The target is HD1, a protein from Hepatospora eriocheir, and the sequence here may be just one of its domains. The site is a largely helical surface of aliphatic and aromatic side chains, interspersed with polar and basic ones.

The target sequence: MIYQIFERLRNIYKIKQLTRESILKISSVVNSSESTPLIIKYAKTKILEIENKAVNNITGQINSLLIPFIRGTKHNEIRRPKRFSKNVIDILNESFAKSDYPSYEEKIKLANLCLVTLRQVNSWFINKRNRMKKLHNKDFFDKY

The starting design, a 64-residue minibinder with three helices: MKKEAKELAKLILEIGKAMFDGKKPSPELLKKYDKAADSAANNMSYEERKKFRKYLIEGIRNIL

The two are predicted to dock like this:
Amino acid sequence: MIYQIFERLRNIYKIKQLTRESILKISSVVNSSESTPLIIKYAKTKILEIENKAVNNITGQINSLLIPFIRGTKHNEIRRPKRFSKNVIDILNESFAKSDYPSYEEKIKLANLCLVTLRQVNSWFINKRNRMKKLHNKDFFDKY
Amino acid sequence: MKKEAKELAKLILEIGKAMFDGKKPSPELLKKYDKAADSAANNMSYEERKKFRKYLIEGIRNIL
Repeated sequence: MIYQIFERLRNIYKIKQLTRESILKISSVVNSSESTPLIIKYAKTKILEIENKAVNNITGQINSLLIPFIRGTKHNEIRRPKRFSKNVIDILNESFAKSDYPSYEEKIKLANLCLVTLRQVNSWFINKRNRMKKLHNKDFFDKY
Repeated sequence: MKKEAKELAKLILEIGKAMFDGKKPSPELLKKYDKAADSAANNMSYEERKKFRKYLIEGIRNIL
């Protein structure tokens, strides 16, 4: 959920930046003797219409991502099944192989990808590190 | 609390802005977000989560 929201926000910022840049280019043409005010006004109106449609679409996607979060309070378990699915476990194990202490950014990405909370990701990494520590200690004893 | 819903929405928007600028969000910002998100998961009611959605969407509409 949350990482997908951050990706959508990035797209909204990009669209607004491009819209502002386009309007500034049109405004610089207004300073030329070749421009007519009606054509410039029409062009600005069309750019703002495109922006509005794009922002509304992305905002609708964000609203759809929020529905499970809002409804999850009623069931309190909708965010997290009691155990992770095999697919979630595979994703988390793949990330653990790269780093047993992932950054906050990586943990947010994992939480969004797996549709779980950041707390659930943190807890999983803590538990995984503890399990690996136990296996490591056993290997030492077996050596001697 | 209504303050938690507004604060969480604000933090998400700030992190999103930093990510768009290609900057790492500060450790302080990420720590505030982690605390607010954990509190929201445990403490926000259905009605407070609806307000969070409202604040987040309003913040998106006000982006430059």

Every structure and binding effect described here is predicted by computation, not measured. Each mutant is made from and compared with the best design so far, the incumbent.

What does R53P do in the binder's third helix, where Arg53 hydrogen-bonds to target Asn63 and rests against Leu66 and Ile70? The mutant ranks worse. It has no reliable placement on the target, plausibly because proline disrupts the helix.

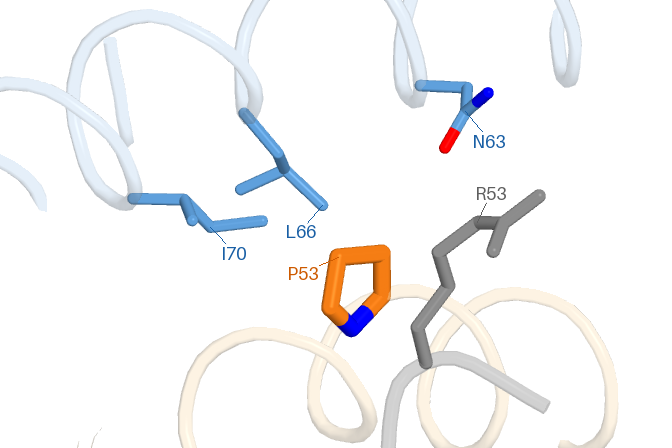
R53P beside target Asn63, Leu66 and Ile70, with the old side chain gray, the new one orange and target residues blue. Throughout, dashed lines are the polar contacts of just the one model drawn; some don't hold up in repeat predictions, and the text doesn't count them.

How do K24Y, P25I and R49E fare together? Binder loop residues Lys24 and Pro25 have no steady partners, while Arg49 lies along target Phe69, Ile70 and Thr73, hydrogen-bonding to Thr73 and the Phe69 backbone. The set is predicted to be harmful, and the pose becomes uncertain. Glutamate cannot donate arginine's hydrogen bonds, though the loop edits may also matter.

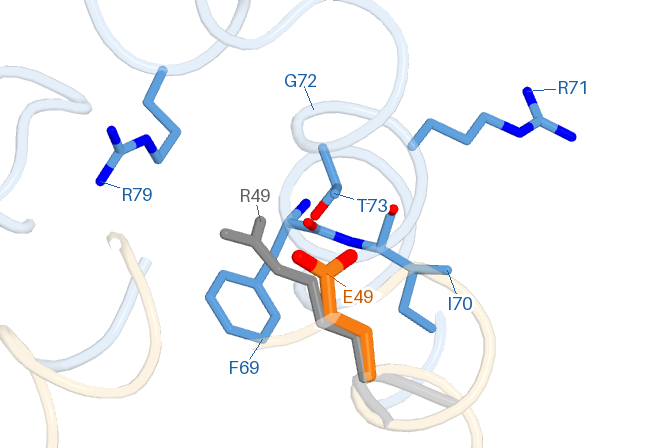
R49E overlaid on the earlier pose, near target Phe69, Ile70 and Thr73.

What about I12L with K24L, given that Ile12 in the first helix touches target Ile2 and Phe6, and Lys24 has no lasting contact? This mutant ranks worse and gives no dependable pose. Leucine's different branching may fit less well, but neither edit is tested alone.

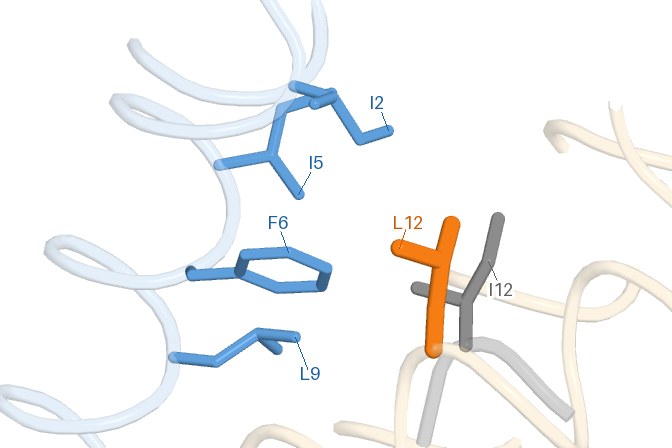
I12L among target Ile2, Ile5, Phe6 and Leu9.

What follows from I12F, I60Y and I63L? Binder Ile12 meets target Ile2 and Phe6, Ile60 meets Leu9 and Ile12, and Ile63 touches Tyr13 and Lys16, with a backbone hydrogen bond to the latter. The combination is predicted to be harmful. No clear pose emerges, perhaps because the rings crowd spaces that suit isoleucine.

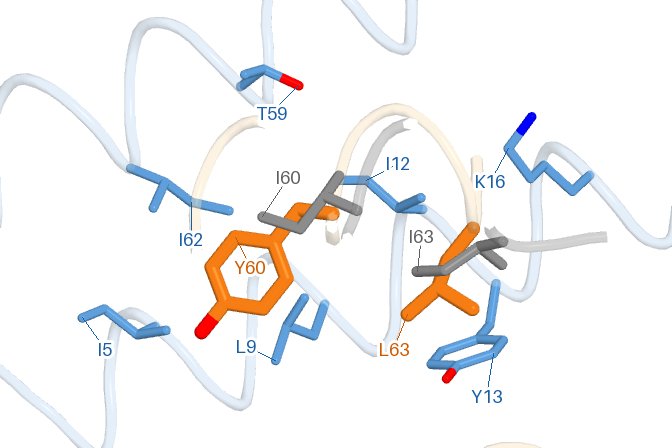
I60Y and I63L overlaid on the earlier pose, near target Leu9, Ile12, Tyr13 and Lys16.

Binder Phe52 sits against target Leu66 and Phe69, so what does F52W do? It ranks worse. The binder's placement is uncertain, and the larger indole may be too bulky here.

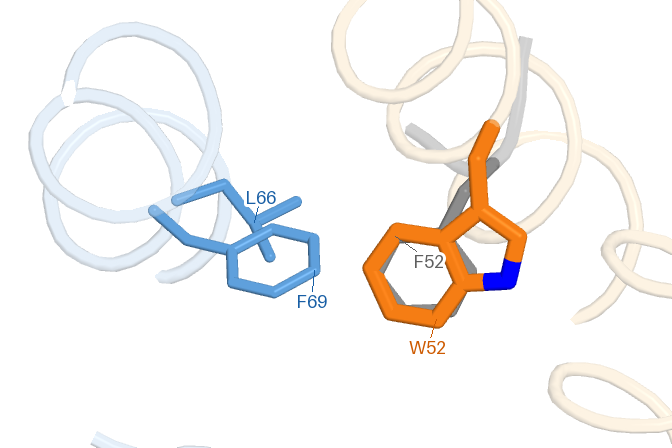
F52W overlaid on the earlier pose, beside target Leu66 and Phe69.

What does A37W do in the second helix, where Ala37 makes no steady target contact? The edit is predicted to be helpful, and this mutant becomes the incumbent. The pose shifts, and Trp37 reaches target Met1 and Phe69, probably covering hydrophobic surface beyond alanine's reach.

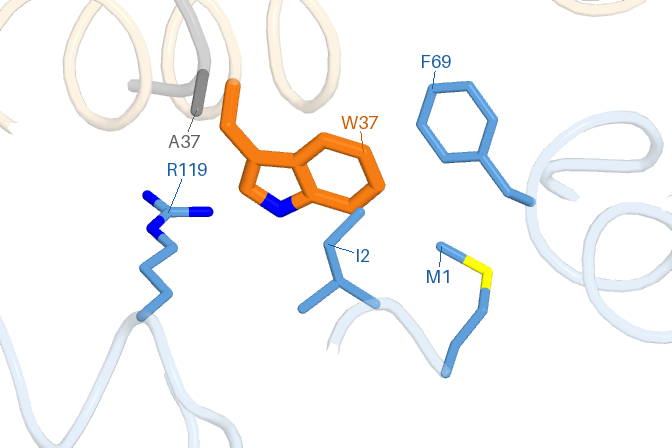
A37W with target Met1, Ile2 and Phe69.

How does G16A with I57M compare? Binder Gly16 grazes target Phe6, Leu9 and Tyr13, and Ile57 contacts Thr59 and Asn63. The pair is predicted to be harmless, ranking about level, and is not kept. In a shifted pose, Ala16 meets target Leu9 and Met57 adds Ile62, but binder Ile63 loses its hydrogen bond to Lys16. Gains and losses may cancel.

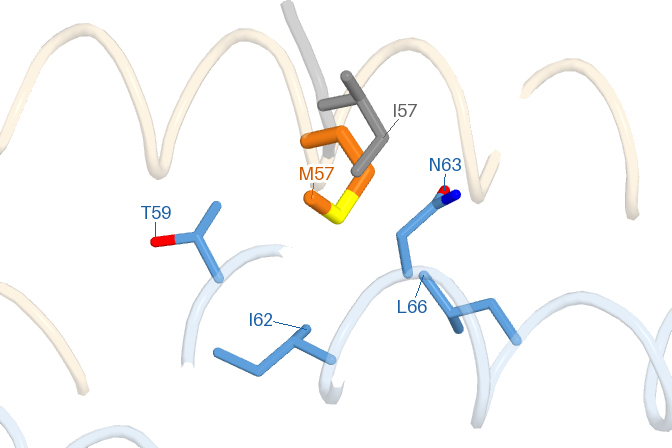
I57M near target Thr59, Ile62 and Asn63, with the old binder overlaid on the new pose.

What happens with L64T at the binder's tail, where the Leu64 backbone hydrogen-bonds to target Arg20? The mutant ranks better and is carried forward. Thr64 only brushes target Lys16, which explains little. Any benefit may come from the accompanying shift in pose, which brings binder Tyr33 onto target Leu135 and binder Asp38 into a salt bridge with Arg131.

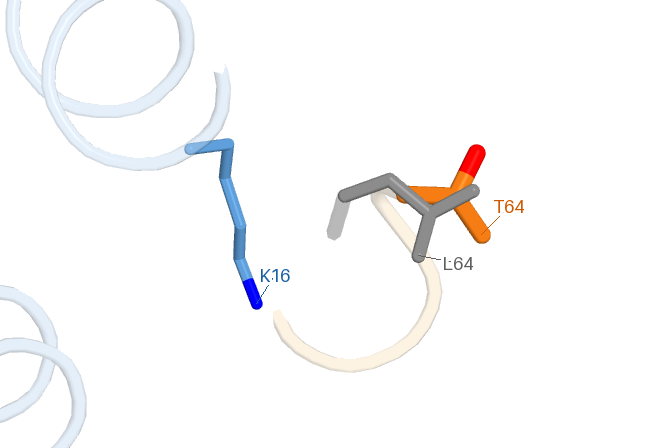
L64T beside target Lys16.

What comes of K17E, I60V and I63N? Binder Lys17 leans on target Tyr13, Ile60 on Leu9 and Ile12, and Ile63 on Tyr13 and Lys16, its backbone bonded to Lys16. The result ranks far worse. Glu17 still touches Tyr13, Asn63 hydrogen-bonds to it, and Val60 gains a backbone bond to Lys16 but gives up Leu9. As the pose shifts, binder Met19 leaves target Phe140, Phe141 and Tyr144. The new polar contacts probably cannot repay the lost hydrophobic burial.

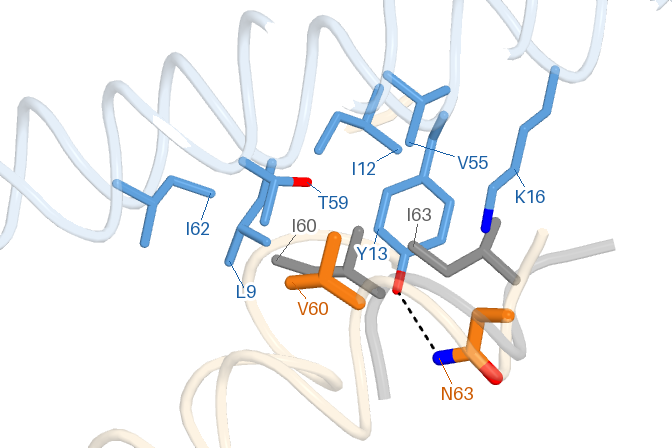
I60V and I63N with target Leu9, Ile12, Tyr13 and Lys16.

Where does G16S with Y33F rank, given that binder Gly16 skims target Leu9, Arg10 and Tyr13, and Tyr33 touches Ile2 and Leu135? It ranks better, and both edits stay. Ser16 settles against Leu9 and Tyr13, and Phe33 adds target Phe6, although binder Met19 loses that contact and Leu13 loses a backbone hydrogen bond. Filling the space beside glycine may help, as may removing a hydroxyl from nonpolar surroundings.

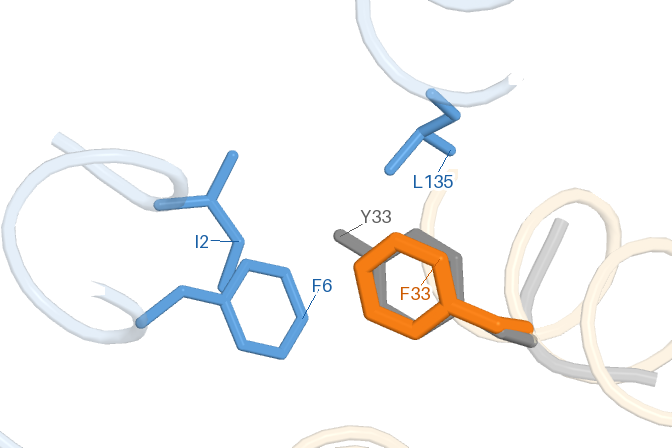
Y33F near target Ile2, Phe6 and Leu135, with the old binder overlaid on the new pose.

What do F33R and D34A do, when binder Phe33 contacts target Ile2, Phe6 and Leu135, and Asp34 forms salt bridges with Lys128 and Arg131? They are predicted to be harmful. The pose moves, Arg33 retains only Phe6, Ala34 has no steady partner, and binder Asp38 loses its bridge to Arg131. Both a charge in a hydrophobic patch and the missing ion pairs could contribute.

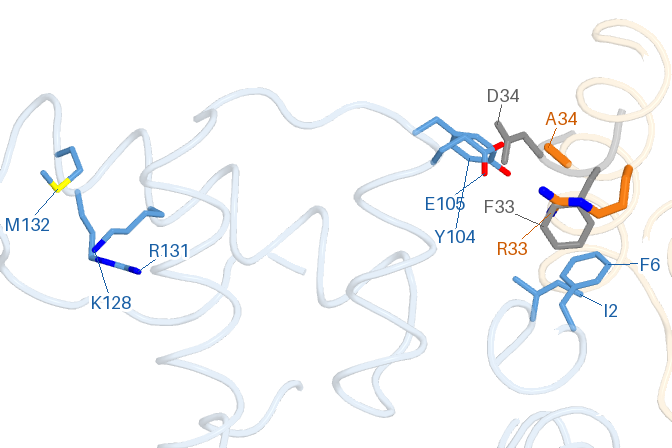
F33R and D34A with target Ile2, Phe6, Lys128 and Arg131.

How do S45G, R49E and K50G fare? Binder Ser45 lightly touches target Thr73 and Glu77, and Lys50 grazes Ile70. Arg49 bonds to the target's Phe69 backbone and lies along Phe69, Ile70 and Thr73. This mutant ranks far worse. Glu49 keeps only Ile70, the glycines make little or no contact, and binder Tyr46 loses Ile70. Losing the arginine is a likely cause, and glycine may also loosen the third helix.

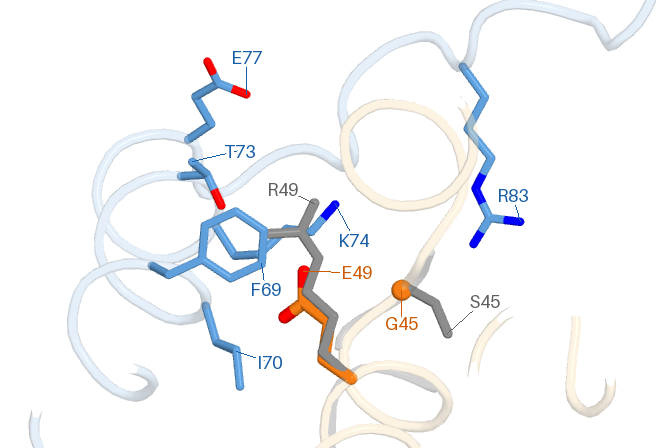
R49E and S45G near target Phe69, Ile70, Thr73 and Glu77.

What is the effect of K17I, D34W and I63P? Binder Lys17 and Ile63 flank target Tyr13, Ile63 also touches and hydrogen-bonds to Lys16, and Asp34 pairs with Lys128 and Arg131. Together the edits are predicted to be very harmful. Ile17 keeps Tyr13, Trp34 trades the salt bridges for target Tyr3, and Pro63 has no lasting contact. Binder Asp38 loses its bridge too, so the damage may be spread over separate patches.

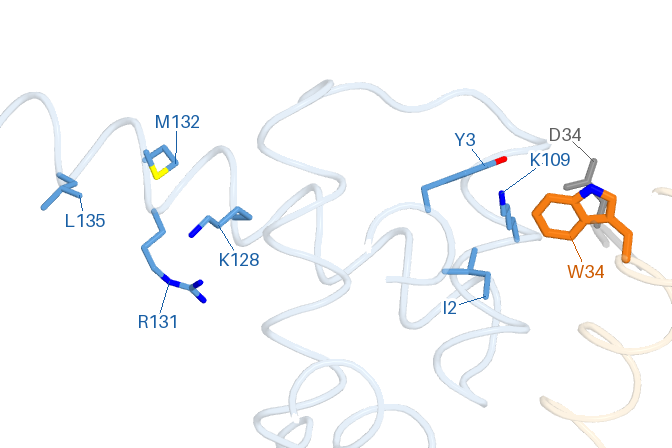
D34W among target Tyr3, Lys128 and Arg131.

What does R49H do alone, replacing the arginine that spans target Phe69, Ile70 and Thr73 and bonds to the Phe69 backbone? It ranks far worse, with no trustworthy pose. Histidine, like glutamate, probably lacks the reach to cover this surface while donating that hydrogen bond.

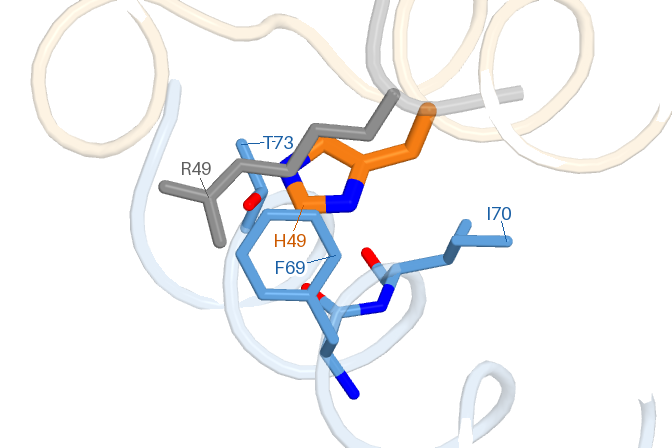
R49H overlaid on the earlier pose, beside target Phe69, Ile70 and Thr73.

What results from S16A, A41H and R53V? Binder Ser16 touches target Leu9 and Tyr13, Ala41 has no steady partner, and Arg53 bonds to Asn63 while lying on Leu66 and Ile70. The trio is predicted to be helpful and joins the incumbent. Ala16 and Val53 preserve the packing, without the Asn63 bond, and His41 reaches target Phe69 and Arg131. Binder Leu13 regains its backbone bond to Tyr13, and Met19 meets target Phe6 and Arg10. Broader coverage may explain the gain, but no single edit can be credited.

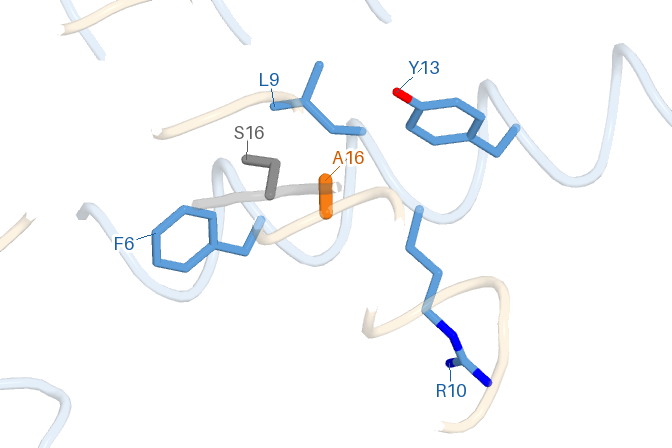
S16A with target Phe6, Leu9, Arg10 and Tyr13.

How does D34E with V53K compare? Binder Asp34 now touches target Lys134 and hydrogen-bonds to His136 and the Leu135 backbone, while Val53 rests on Leu66 and Ile70. The mutant ranks far worse, and its pose is unresolved. Glutamate may be too long for aspartate's hydrogen bonds. Lysine may also fit poorly, although arginine's earlier presence there argues against blaming charge alone.

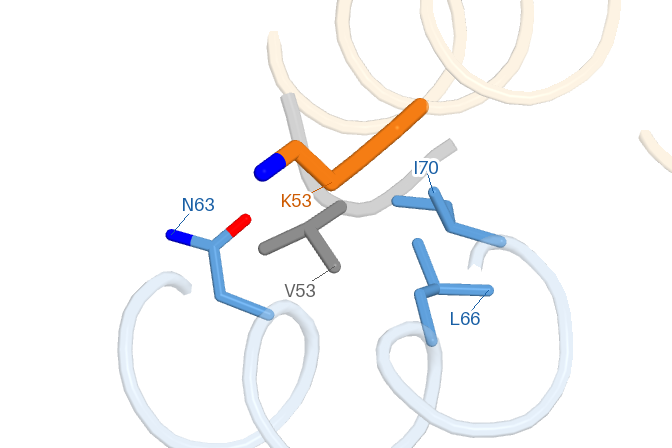
V53K beside target Asn63, Leu66 and Ile70.

The best design carries G16A, Y33F, A37W, A41H, R53V and L64T. It ranks far better than the start, and its interface is predicted with confidence.

Its sequence: MKKEAKELAKLILEIAKAMFDGKKPSPELLKKFDKAWDSAHNNMSYEERKKFVKYLIEGIRNIT

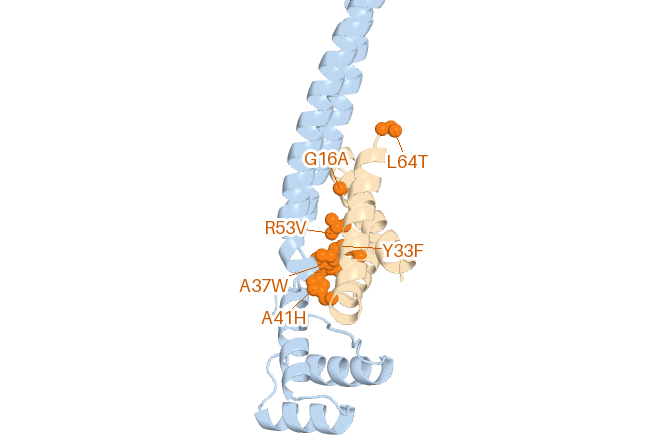
The final complex, with the target pale blue, the binder pale orange and side chains that differ from the start as orange spheres.

For HD1, the predictions favor a broad hydrophobic face drawn from all three binder helices. On the first, Ile12, Leu13, Ile15, Met19 and Phe20 cover the target's Phe6, Leu9 and Tyr13 strip, with a small side chain at position 16. Met19 also reaches target Phe140, Phe141 and Tyr144. On the second, they favor aromatic rings at 33 and 37 around target Ile2, with Trp37 supported by an isolated edit. Binder His41 lies against Phe69 and Arg131, while Asp34 and Asp38 meet the basic stretch from Lys128 to His136.

On the third helix and tail, the predictions favor arginine at 49 for the target's Phe69 backbone, phenylalanine at 52, a side chain at 53 that can lie on Leu66 and Ile70, and isoleucines at 60 and 63. They disfavor histidine at 49, tryptophan at 52 and proline at 53. Less certainly, since those edits come in groups, they also disfavor a charge at 33 and replacing binder Ile12, Asp34, Ile60 or Ile63.